The target is a DUF4286 family protein: MAEYKLLVLSNPVDGQDEEFNHWYDTVHLPDVLAVDGVVGAERFRLLSGDRWRYLAIYSLECDDPASVEAELMARAGTERMQMSAAFNLSDFFMGSAQSLAPYRPA

The starting antibody Fv, with heavy and light chains each numbered sequentially: VH: EVKLVESGGGLVQPGGSLSLSCAASGFDFDIFPMTWVRQPPGKALEWLALIMQYKGYVTTEYSASVKGRFTISRDNSQSILYLQMNALRAEDSATYYCTRSDAFGRPLDYWGQGTTLTVSS VL: DIQMTQSPASLSVSVGETVTITCRATKNIGNGVAWYQQKQGRSPQLLVYAASILHDGVPSRFSGSGSGTQFSLRINSLQSEDFGNYYCQHLSVKSSTFGGGTKLEIK

Co-folded model of the target and the binder:
């Protein structure tokens, strides 16, 4: 098994940030963490740029991050991963990444 | 424009086999889940099977009524969805619809015209 | 598996009336419901998804509501083209289920 990050950039439907964040924190994060290979999550509000309002970073431990992504796609919209009307389904990015090496100043 | 066109229906004896196909056009077929739904004459819609592919991973799901007898598959290079039906029974007589699933809300947003299967002796 | 119980099974109404069709799930399914219209001799068409989101091109006289186990489709000011069959559907990882349907007829 290797370690990866899964990044989701997303926007709420206009005017629905409160419902979006409530659903994300209380319903969506638990559902994502229930997928095998997802071992952690942290959410961020973007402070700069105008394309995306929110970022979720998931920590993955798995053989192939595409298999985790495929399972998320298979569950989305079902009773195992209920989507919010506040999530703009037409306007998000999902992609996985592998660390190239942590860098720390000497 | 999204189009889904089913074909391959017909008359089959009980215990027989038949393969349905669905030609898809007007959208990027590879990234959409595809679903078969049937409707016996005068009866309700019945979801049968789903297939989706994501980055080489294939997920298939079947209703209990057809699991083990029917096989859903797709040819992404030709944009064709298939349903192989074996061990057919009289209760399999229906109009069969090819549908496209929206991966994020999972509604069936586009439907073909249907192809009719009759199983009778 | 989750069953969807749809009611009424049929309804005879006049143009201009408001109707409500209901669907009950045997367990909590959140907002994972879609509604479809099927006119005589035609394929089904999507009306509503995520319990309350109106599909593009569907007239605003249609609306969906509910969450958990109880869901409704409402048709305000019914038009002659609205007669036909209506189905709810729930989504599941393992399988999906349609309700038994509601036939909406001219009185």
């Amino acid at each position: 098994m290797a370690e990866y990050k899964l990044l989701v950039l997303s926007n709420p439907v206009d005017g629905q940030d409160e419902e979006f964040n409530h659903w994300y924190d209380t319903v969506h994060l638990p559902d994502v963490l229930a997928v095998d290979g997802v071992v952690g999550a942290e959410r961020f509000r973007l402070l700069s740029g105008d394309r995306w309002r929110y970022l979720a970073i998931y920590s993955l431990e798995c053989d192939d991050p595409a298999s985790v992504e495929a399972e998320l796609m298979a569950r989305a919209g079902t009773e195992r991963m209920q989507m919010s009307a506040a999530f703009n389904l037409s306007d998000f990015f999902m992609g996985s990444a592998q660390s190239l090496a942590p860098y720390r100043p000497a | 424009e999204v189009k889904l066109v089913e074909s391959g229906g017909g008359l089959v004896q009980p215990g027989g086999s038949l393969s349905l196909s669905c030609a898809a056009s007007g959208f990027d077929f590879d990234i959409f889940p595809m679903t078969w739904v049937r409707q016996p004459p005068g009866k309700a819609l019945e979801w049968l099977a789903l297939i989706m592919q994501y980055k080489g991973y294939v997920t298939t799901e079947y209703s209990a009524s057809v699991k083990g007898r029917f096989t859903i598959s797709r040819d992404n290079s030709q944009s064709i969805l298939y349903l192989q039906m074996n061990a057919l029974r009289a209760e399999d007589s229906a109009t069969y619809y090819c549908t496209r699933s929206d991966a994020f809300g999972r509604p069936l947003d586009y439907w073909g015209q249907g192809t009719t299967l009759t199983v009778s002796s | 598996d989750i069953q969807m119980t749809q009611s009424p099974a049929s309804l005879s109404v006049s143009v201009g009336e408001t109707v409500t069709i209901t669907c009950r799930a045997t367990k909590n399914i959140g907002n994972g419901v879609a509604w479809y219209q099927q006119k005589q001799g035609r394929s089904p068409q999507l009306l509503v998804y995520a319990a309350s989101i109106l599909h593009d091109g569907v007239p605003s006289r249609f609306s969906g509501s509910g969450s958990g186990t109880q869901f409704s489709l409402r048709i305000n000011s019914l038009q002659s083209e609205d007669f036909g069959n209506y189905y709810c559907q729930h989504l599941s990882v393992k399988s999906s289920t349609f309700g038994g349907g509601t036939k909406l007829e001219i009185k």

All structures and binding changes here are computed predictions, and none has been confirmed by measurement.

## Mutant 1

Here's the takeaway for heavy Y57N: predicted binding deteriorates sharply. Heavy Tyr57 hydrogen-bonds to target Asp64 and rests against Ala66, Ser67 and Ala70. Asparagine probably cannot cover that surface, although the mutant gives no reliable pose to check.

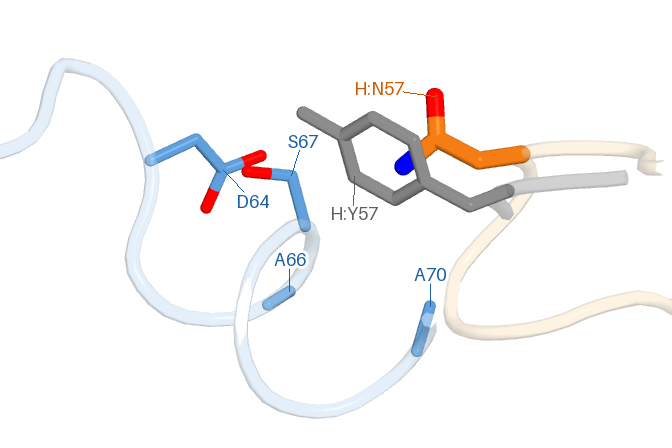
Heavy Y57N, overlaid on the parent pose, with the old side chain gray, the new one orange, and target Asp64, Ala66, Ser67 and Ala70 blue. The close-ups each come from a single predicted structure, whose polar contacts are dashed; the description keeps to bonds found in a majority of the models.

## Mutant 2

Heavy A103I and F104M with light V93Y are predicted to favor binding, and this mutant becomes the parent sequence. Heavy Ile103 settles against target Met73, while flexible heavy Met104 keeps the phenylalanine's partners and adds target Ala76 and Met83. Light Tyr93 covers more surface than valine and hydrogen-bonds to target Glu71. Its backbone also bonds to target Glu79, which light Ser92 releases. Fuller packing plausibly helps, but no single edit can be credited.

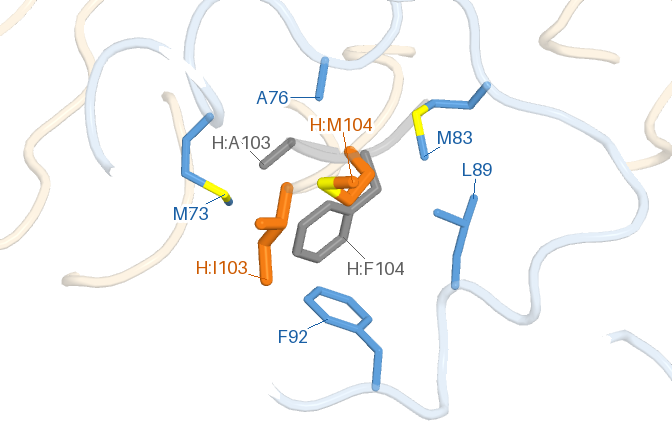
Heavy F104M and A103I beside target Met73, Ala76, Met83, Leu89 and Phe92.

## Mutant 3

The binder is altered by heavy Y54Q and light S92G, and its predicted grip loosens. Heavy Gln54 keeps the hydrogen bond to target Glu69 but loses the ring's contact with Met73. Nearby, heavy Tyr57 lets go of target Asp64. Light position 92 makes little contact either way.

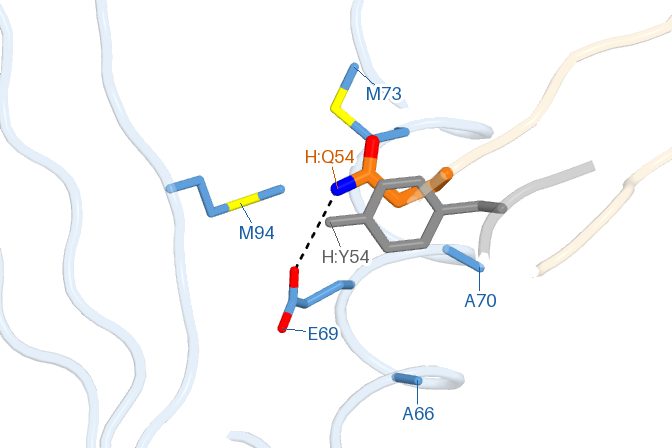
Heavy Y54Q beside target Glu69, Ala70 and Met73.

## Mutant 4

For heavy T59D with light N31L and Y93I, the takeaway is much weaker predicted binding. No dependable pose emerges, so the cause is uncertain. Both light edits remove side chains that form hydrogen bonds, from Asn31 to the target's Met83 backbone and from Tyr93 to target Glu71.

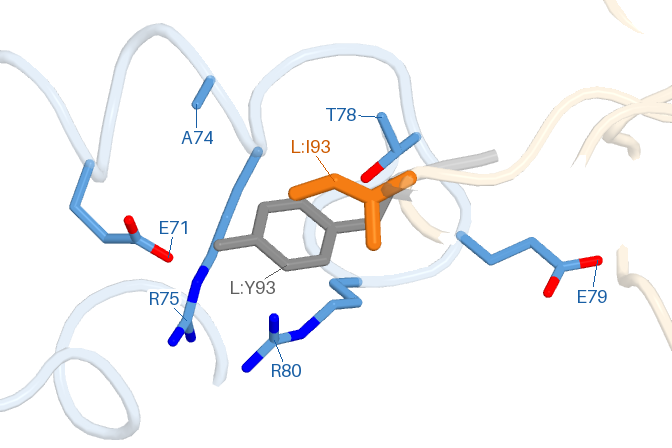
Light Y93I beside target Glu71, Arg75, Thr78 and Arg80.

## Mutant 5

Light G30R is favorable for predicted binding and joins the parent sequence. Glycine only grazes target Gln82. Arginine lies against it, forms a salt bridge with target Asp31 and hydrogen-bonds to the Glu79 backbone. A long, positive side chain appears to reach partners that glycine leaves unused.

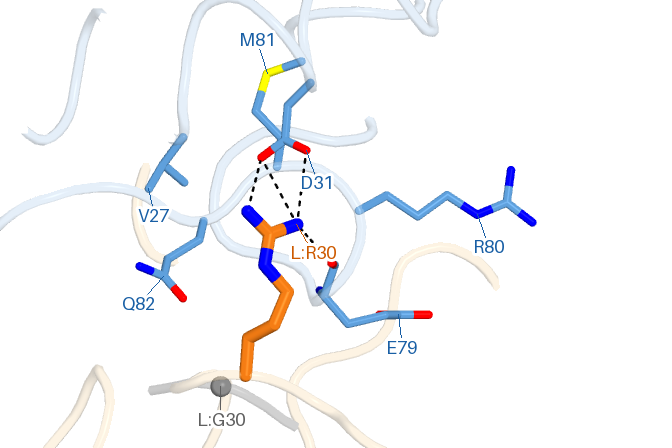
Light G30R beside target Asp31, Glu79 and Gln82.

## Mutant 6

Heavy M52S and light R30S loosen the modelled grip. Light Ser30 hydrogen-bonds to target Gln82 but gives up the Asp31 salt bridge, and heavy Ser52 loses methionine's contact with target Ala74. Both serines seem too short for these jobs.

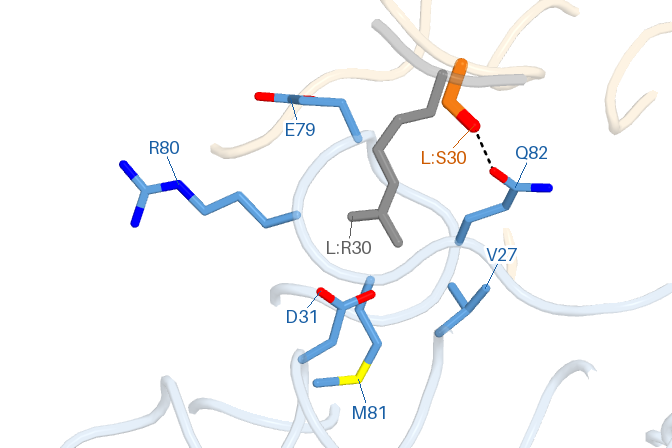
Light R30S beside target Asp31, Glu79 and Gln82.

## Mutant 7

Here's the takeaway for light Y93A: predicted binding deteriorates. Alanine still touches target Arg75 and Thr78, but loses the packing against Glu71, Ala74 and Arg80 along with both hydrogen bonds. Because the edit stands alone, it shows that the tyrosine itself contributes in the model.

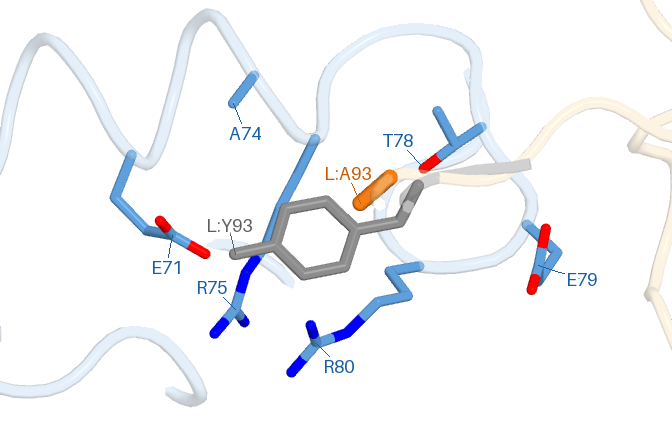
Light Y93A beside target Glu71, Ala74, Arg75, Thr78 and Arg80.

## Mutant 8

Heavy Q53N with light N31K and I53L is roughly neutral for predicted binding, so the parent sequence stays. Heavy position 53 has no lasting contact, light Lys31 keeps the backbone bond to target Gln82, and light Leu53 still meets target Ala85. These preserved roles may explain the tolerance, even though heavy Met104 slips off target Phe92.

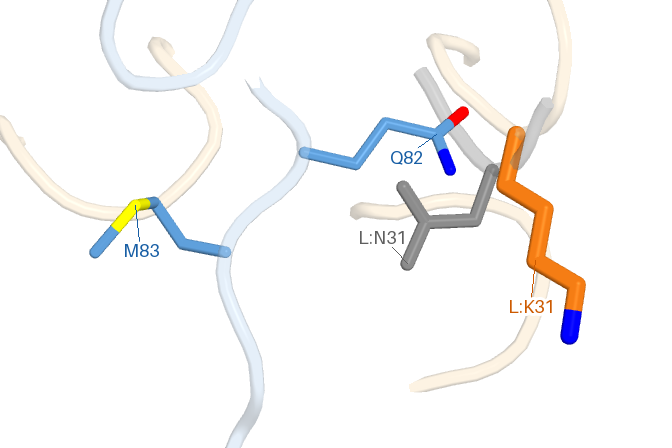
Light N31K beside target Gln82 and Met83.

## Mutant 9

The binder takes on heavy Y54R and light Y93K, and its predicted grip loosens greatly. Heavy Arg54 and light Lys93 form salt bridges with target Glu69 and Glu71, respectively. However, most of the tyrosines' packing disappears, and the lysine sits near the target's positive Arg80. Charge pairing seems a poor trade for these rings.

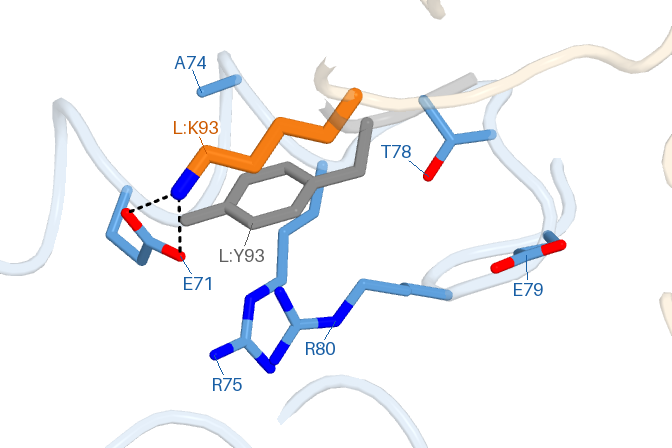
Light Y93K beside target Glu71, Ala74 and Arg80.

## Mutant 10

With light I29F and N31H, computed binding deteriorates. Both new rings touch target Glu79, but their neighbors give way: light Arg30 loses its hold on the target's Glu79 backbone and Gln82, and light Tyr93 leaves target Thr78. The added bulk may crowd this patch.

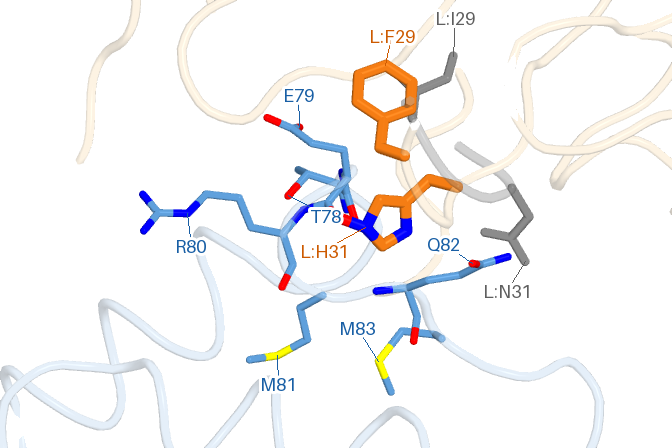
Light N31H and I29F beside target Thr78, Glu79 and Gln82.

## Mutant 11

Heavy Y54T with light S92N and Y93W is predicted to be strongly unfavorable for binding. No trustworthy pose is available to explain why. Replacing two well-connected tyrosines is a likely cause, but tryptophan's own effect cannot be separated out.

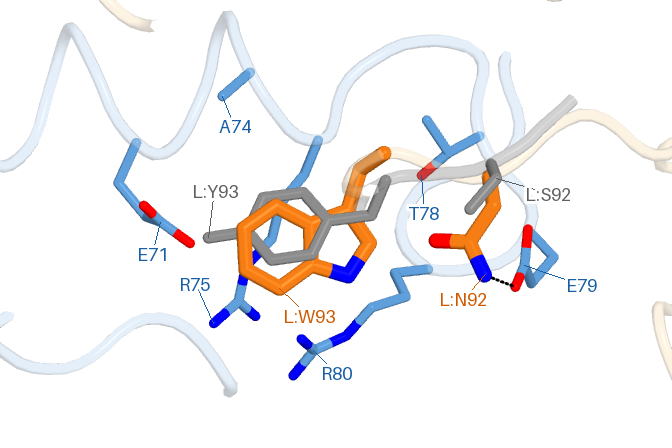
Light Y93W and S92N beside target Glu71, Thr78, Glu79 and Arg80.

## Mutant 12

Heavy Y54K and Y57L greatly loosen the modelled grip. Heavy Lys54 only brushes target Met94, and heavy Leu57 scarcely reaches target Ala66, Ser67 and Ala70. The hydrogen bonds to target Asp64 and Glu69 vanish too, suggesting that each tyrosine serves through both ring and hydroxyl.

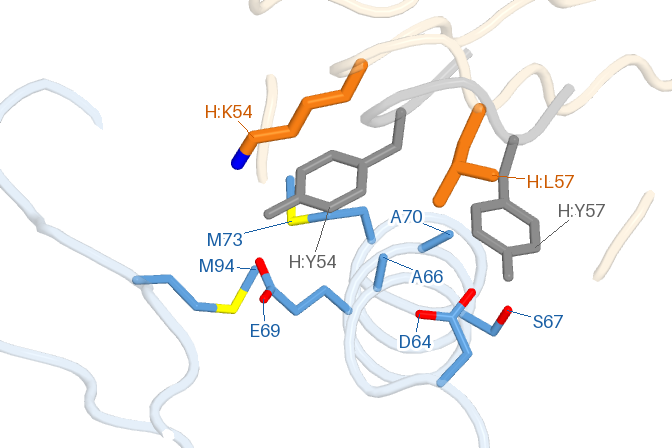
Heavy Y54K and Y57L beside target Asp64, Glu69, Ala70 and Met94.

## Mutant 13

The takeaway for heavy Y54K and Y57D with light H90L is that predicted binding declines. Heavy Lys54 gains a salt bridge to target Glu69, but heavy Lys55 loses its own. Heavy Asp57 hydrogen-bonds to target Ser67 while sitting near Asp64, which probably repels it. Light position 90 makes no steady contact before or after.

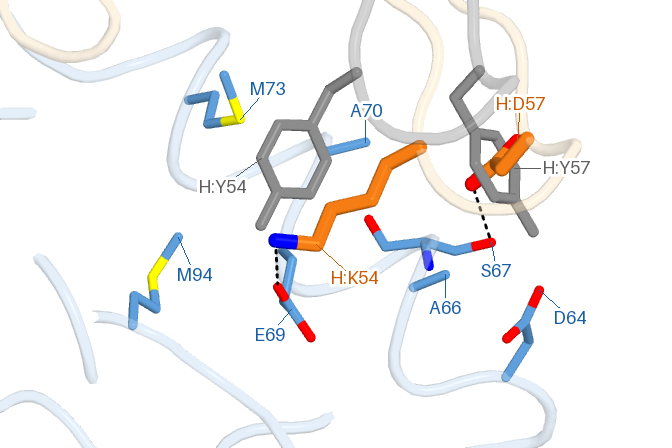
Heavy Y57D and Y54K beside target Asp64, Ser67 and Glu69.

## Mutant 14

Heavy Y54N with light N31R and S92E is highly unfavorable for computed binding. Heavy Asn54 hardly reaches the target helix that tyrosine covers, and light Arg31 keeps only the backbone bond to target Gln82. Light Glu92 presses a negative charge against target Glu79, likely adding to the cost.

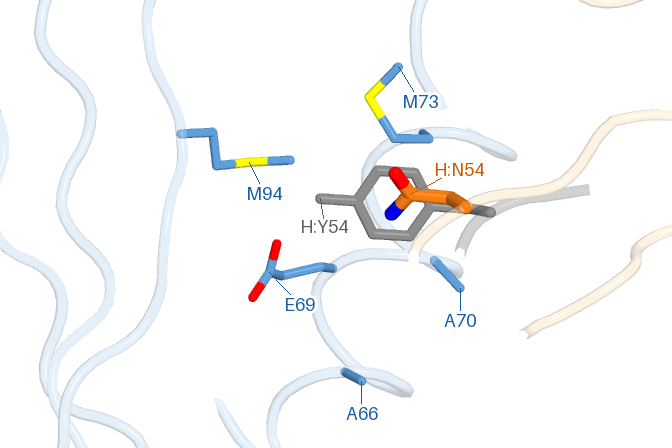
Heavy Y54N beside target Glu69, Ala70 and Met73.

## Mutant 15

The binder is altered by heavy M52H and Y57Q, and its expected grip weakens. Heavy His52 touches target Met73 in place of Ala74. Of the tyrosine's partners, heavy Gln57 retains only target Ala70, again suggesting that an amide cannot stand in for this ring.

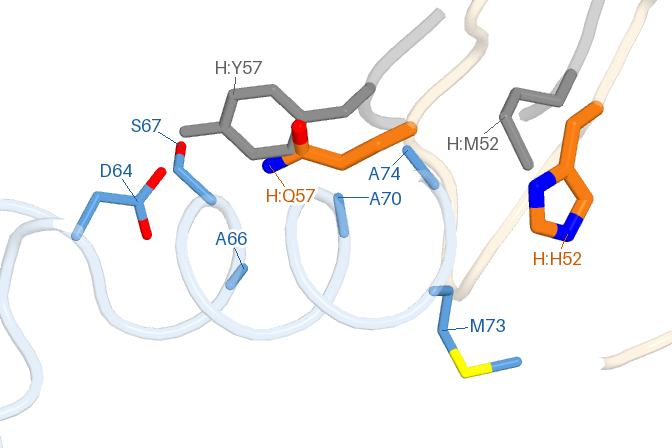
Heavy Y57Q and M52H beside target Asp64, Ala70, Met73 and Ala74.

## Mutant 16

With heavy D102Q and light G32A, predicted binding improves, and both edits enter the parent sequence. Light Ala32 sets a methyl group against target Thr78 and Glu79, where glycine has no stable contact. Heavy position 102 goes from grazing target Leu89 to no steady contact, though removing its charge could matter indirectly.

Elsewhere, hydrogen bonds form between the backbones of heavy Gly105 and target Ala76, and between light His90 and target Glu79. The loops may fit more snugly overall, although heavy Arg106 leaves target Thr78 and light Asn31 loses its bond to target Gln82.

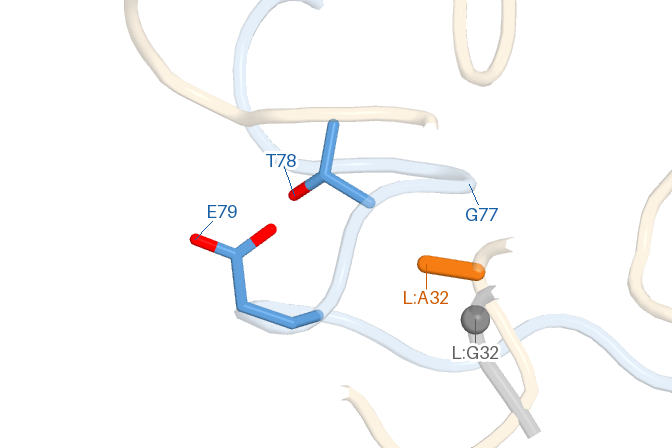
Light G32A beside target Gly77, Thr78 and Glu79.

## Mutant 17

Heavy K55R with light I53L and L91H is about neutral for predicted binding and is not carried forward. Heavy Arg55 preserves the salt bridge to target Glu69, light Leu53 still meets target Ala85, and light position 91 remains peripheral. Packing gained elsewhere may offset the hydrogen bonds that are lost.

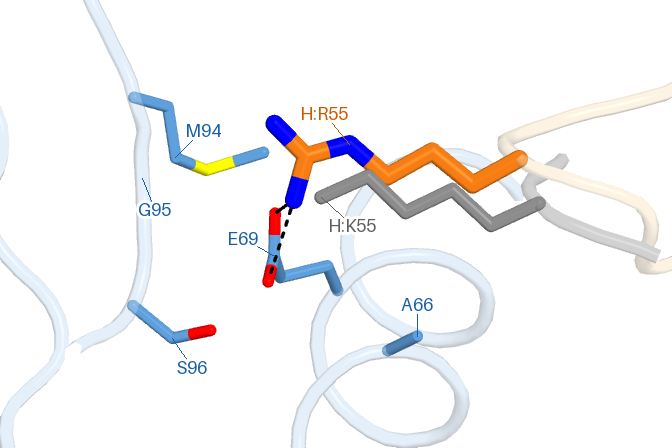
Heavy K55R beside target Ala66, Glu69 and Met94.

## Mutant 18

Light S92G keeps the modelled grip about as it was, and the parent sequence is unchanged. Serine and glycine both only skim target Thr78 and Glu79. This tolerance suggests that heavy Y54Q is the costly edit in mutant 3, although the parent sequences differ.

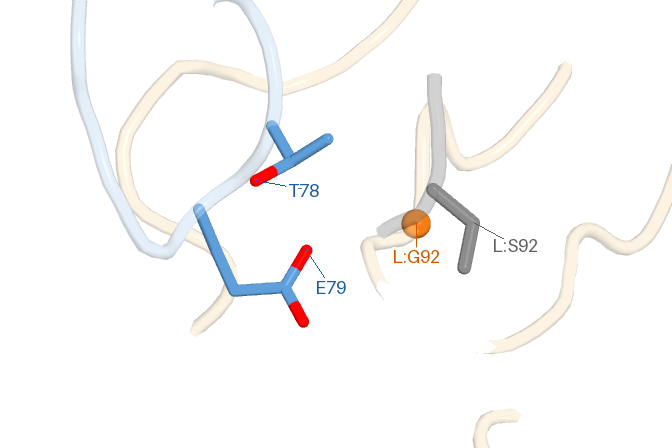
Light S92G beside target Thr78 and Glu79.

## What the target wants

The best design is mutant 16, which is predicted to bind far better than the starting antibody. It carries heavy D102Q, A103I and F104M with light G30R, G32A and V93Y.

Its sequence is: VH: EVKLVESGGGLVQPGGSLSLSCAASGFDFDIFPMTWVRQPPGKALEWLALIMQYKGYVTTEYSASVKGRFTISRDNSQSILYLQMNALRAEDSATYYCTRSQIMGRPLDYWGQGTTLTVSS VL: DIQMTQSPASLSVSVGETVTITCRATKNIRNAVAWYQQKQGRSPQLLVYAASILHDGVPSRFSGSGSGTQFSLRINSLQSEDFGNYYCQHLSYKSSTFGGGTKLEIK

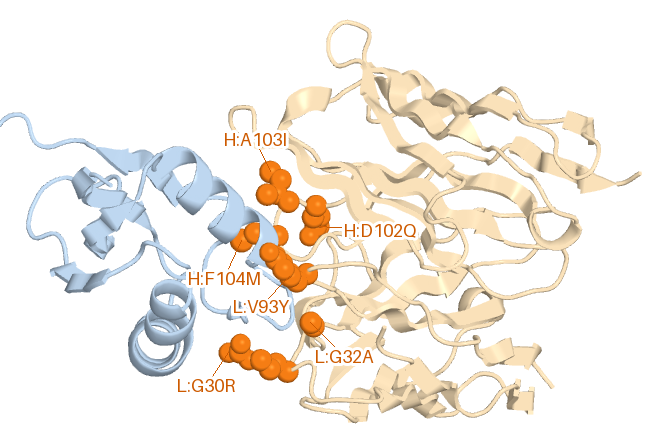
The final complex, with the target pale blue, the binder pale orange and the side chains that differ from the start as orange spheres.

The predictions favor tyrosines at heavy 54, heavy 57 and light 93. Each lays a ring against the target's helical surface and hydrogen-bonds to an acidic target residue: Glu69, Asp64 and Glu71, respectively. They also favor long, positive side chains at light 30 and heavy 55, paired with target Asp31 and Glu69.

Nonpolar packing completes the favored interface, with heavy Met104 against target Met83, Leu89 and Phe92, heavy Met52 on target Ala74, and the small light Ala32 by target Thr78. The evidence for these is less direct, because none is edited alone. Light 53 appears to accept leucine, and light 92 tolerates glycine.

The predictions argue against replacing the three tyrosines, even to gain a salt bridge. Combined edits also caution against adding rings at light 29 and 31 together, and against placing like charges side by side, as with an acid at heavy 57 or light 92, or a lysine at light 93.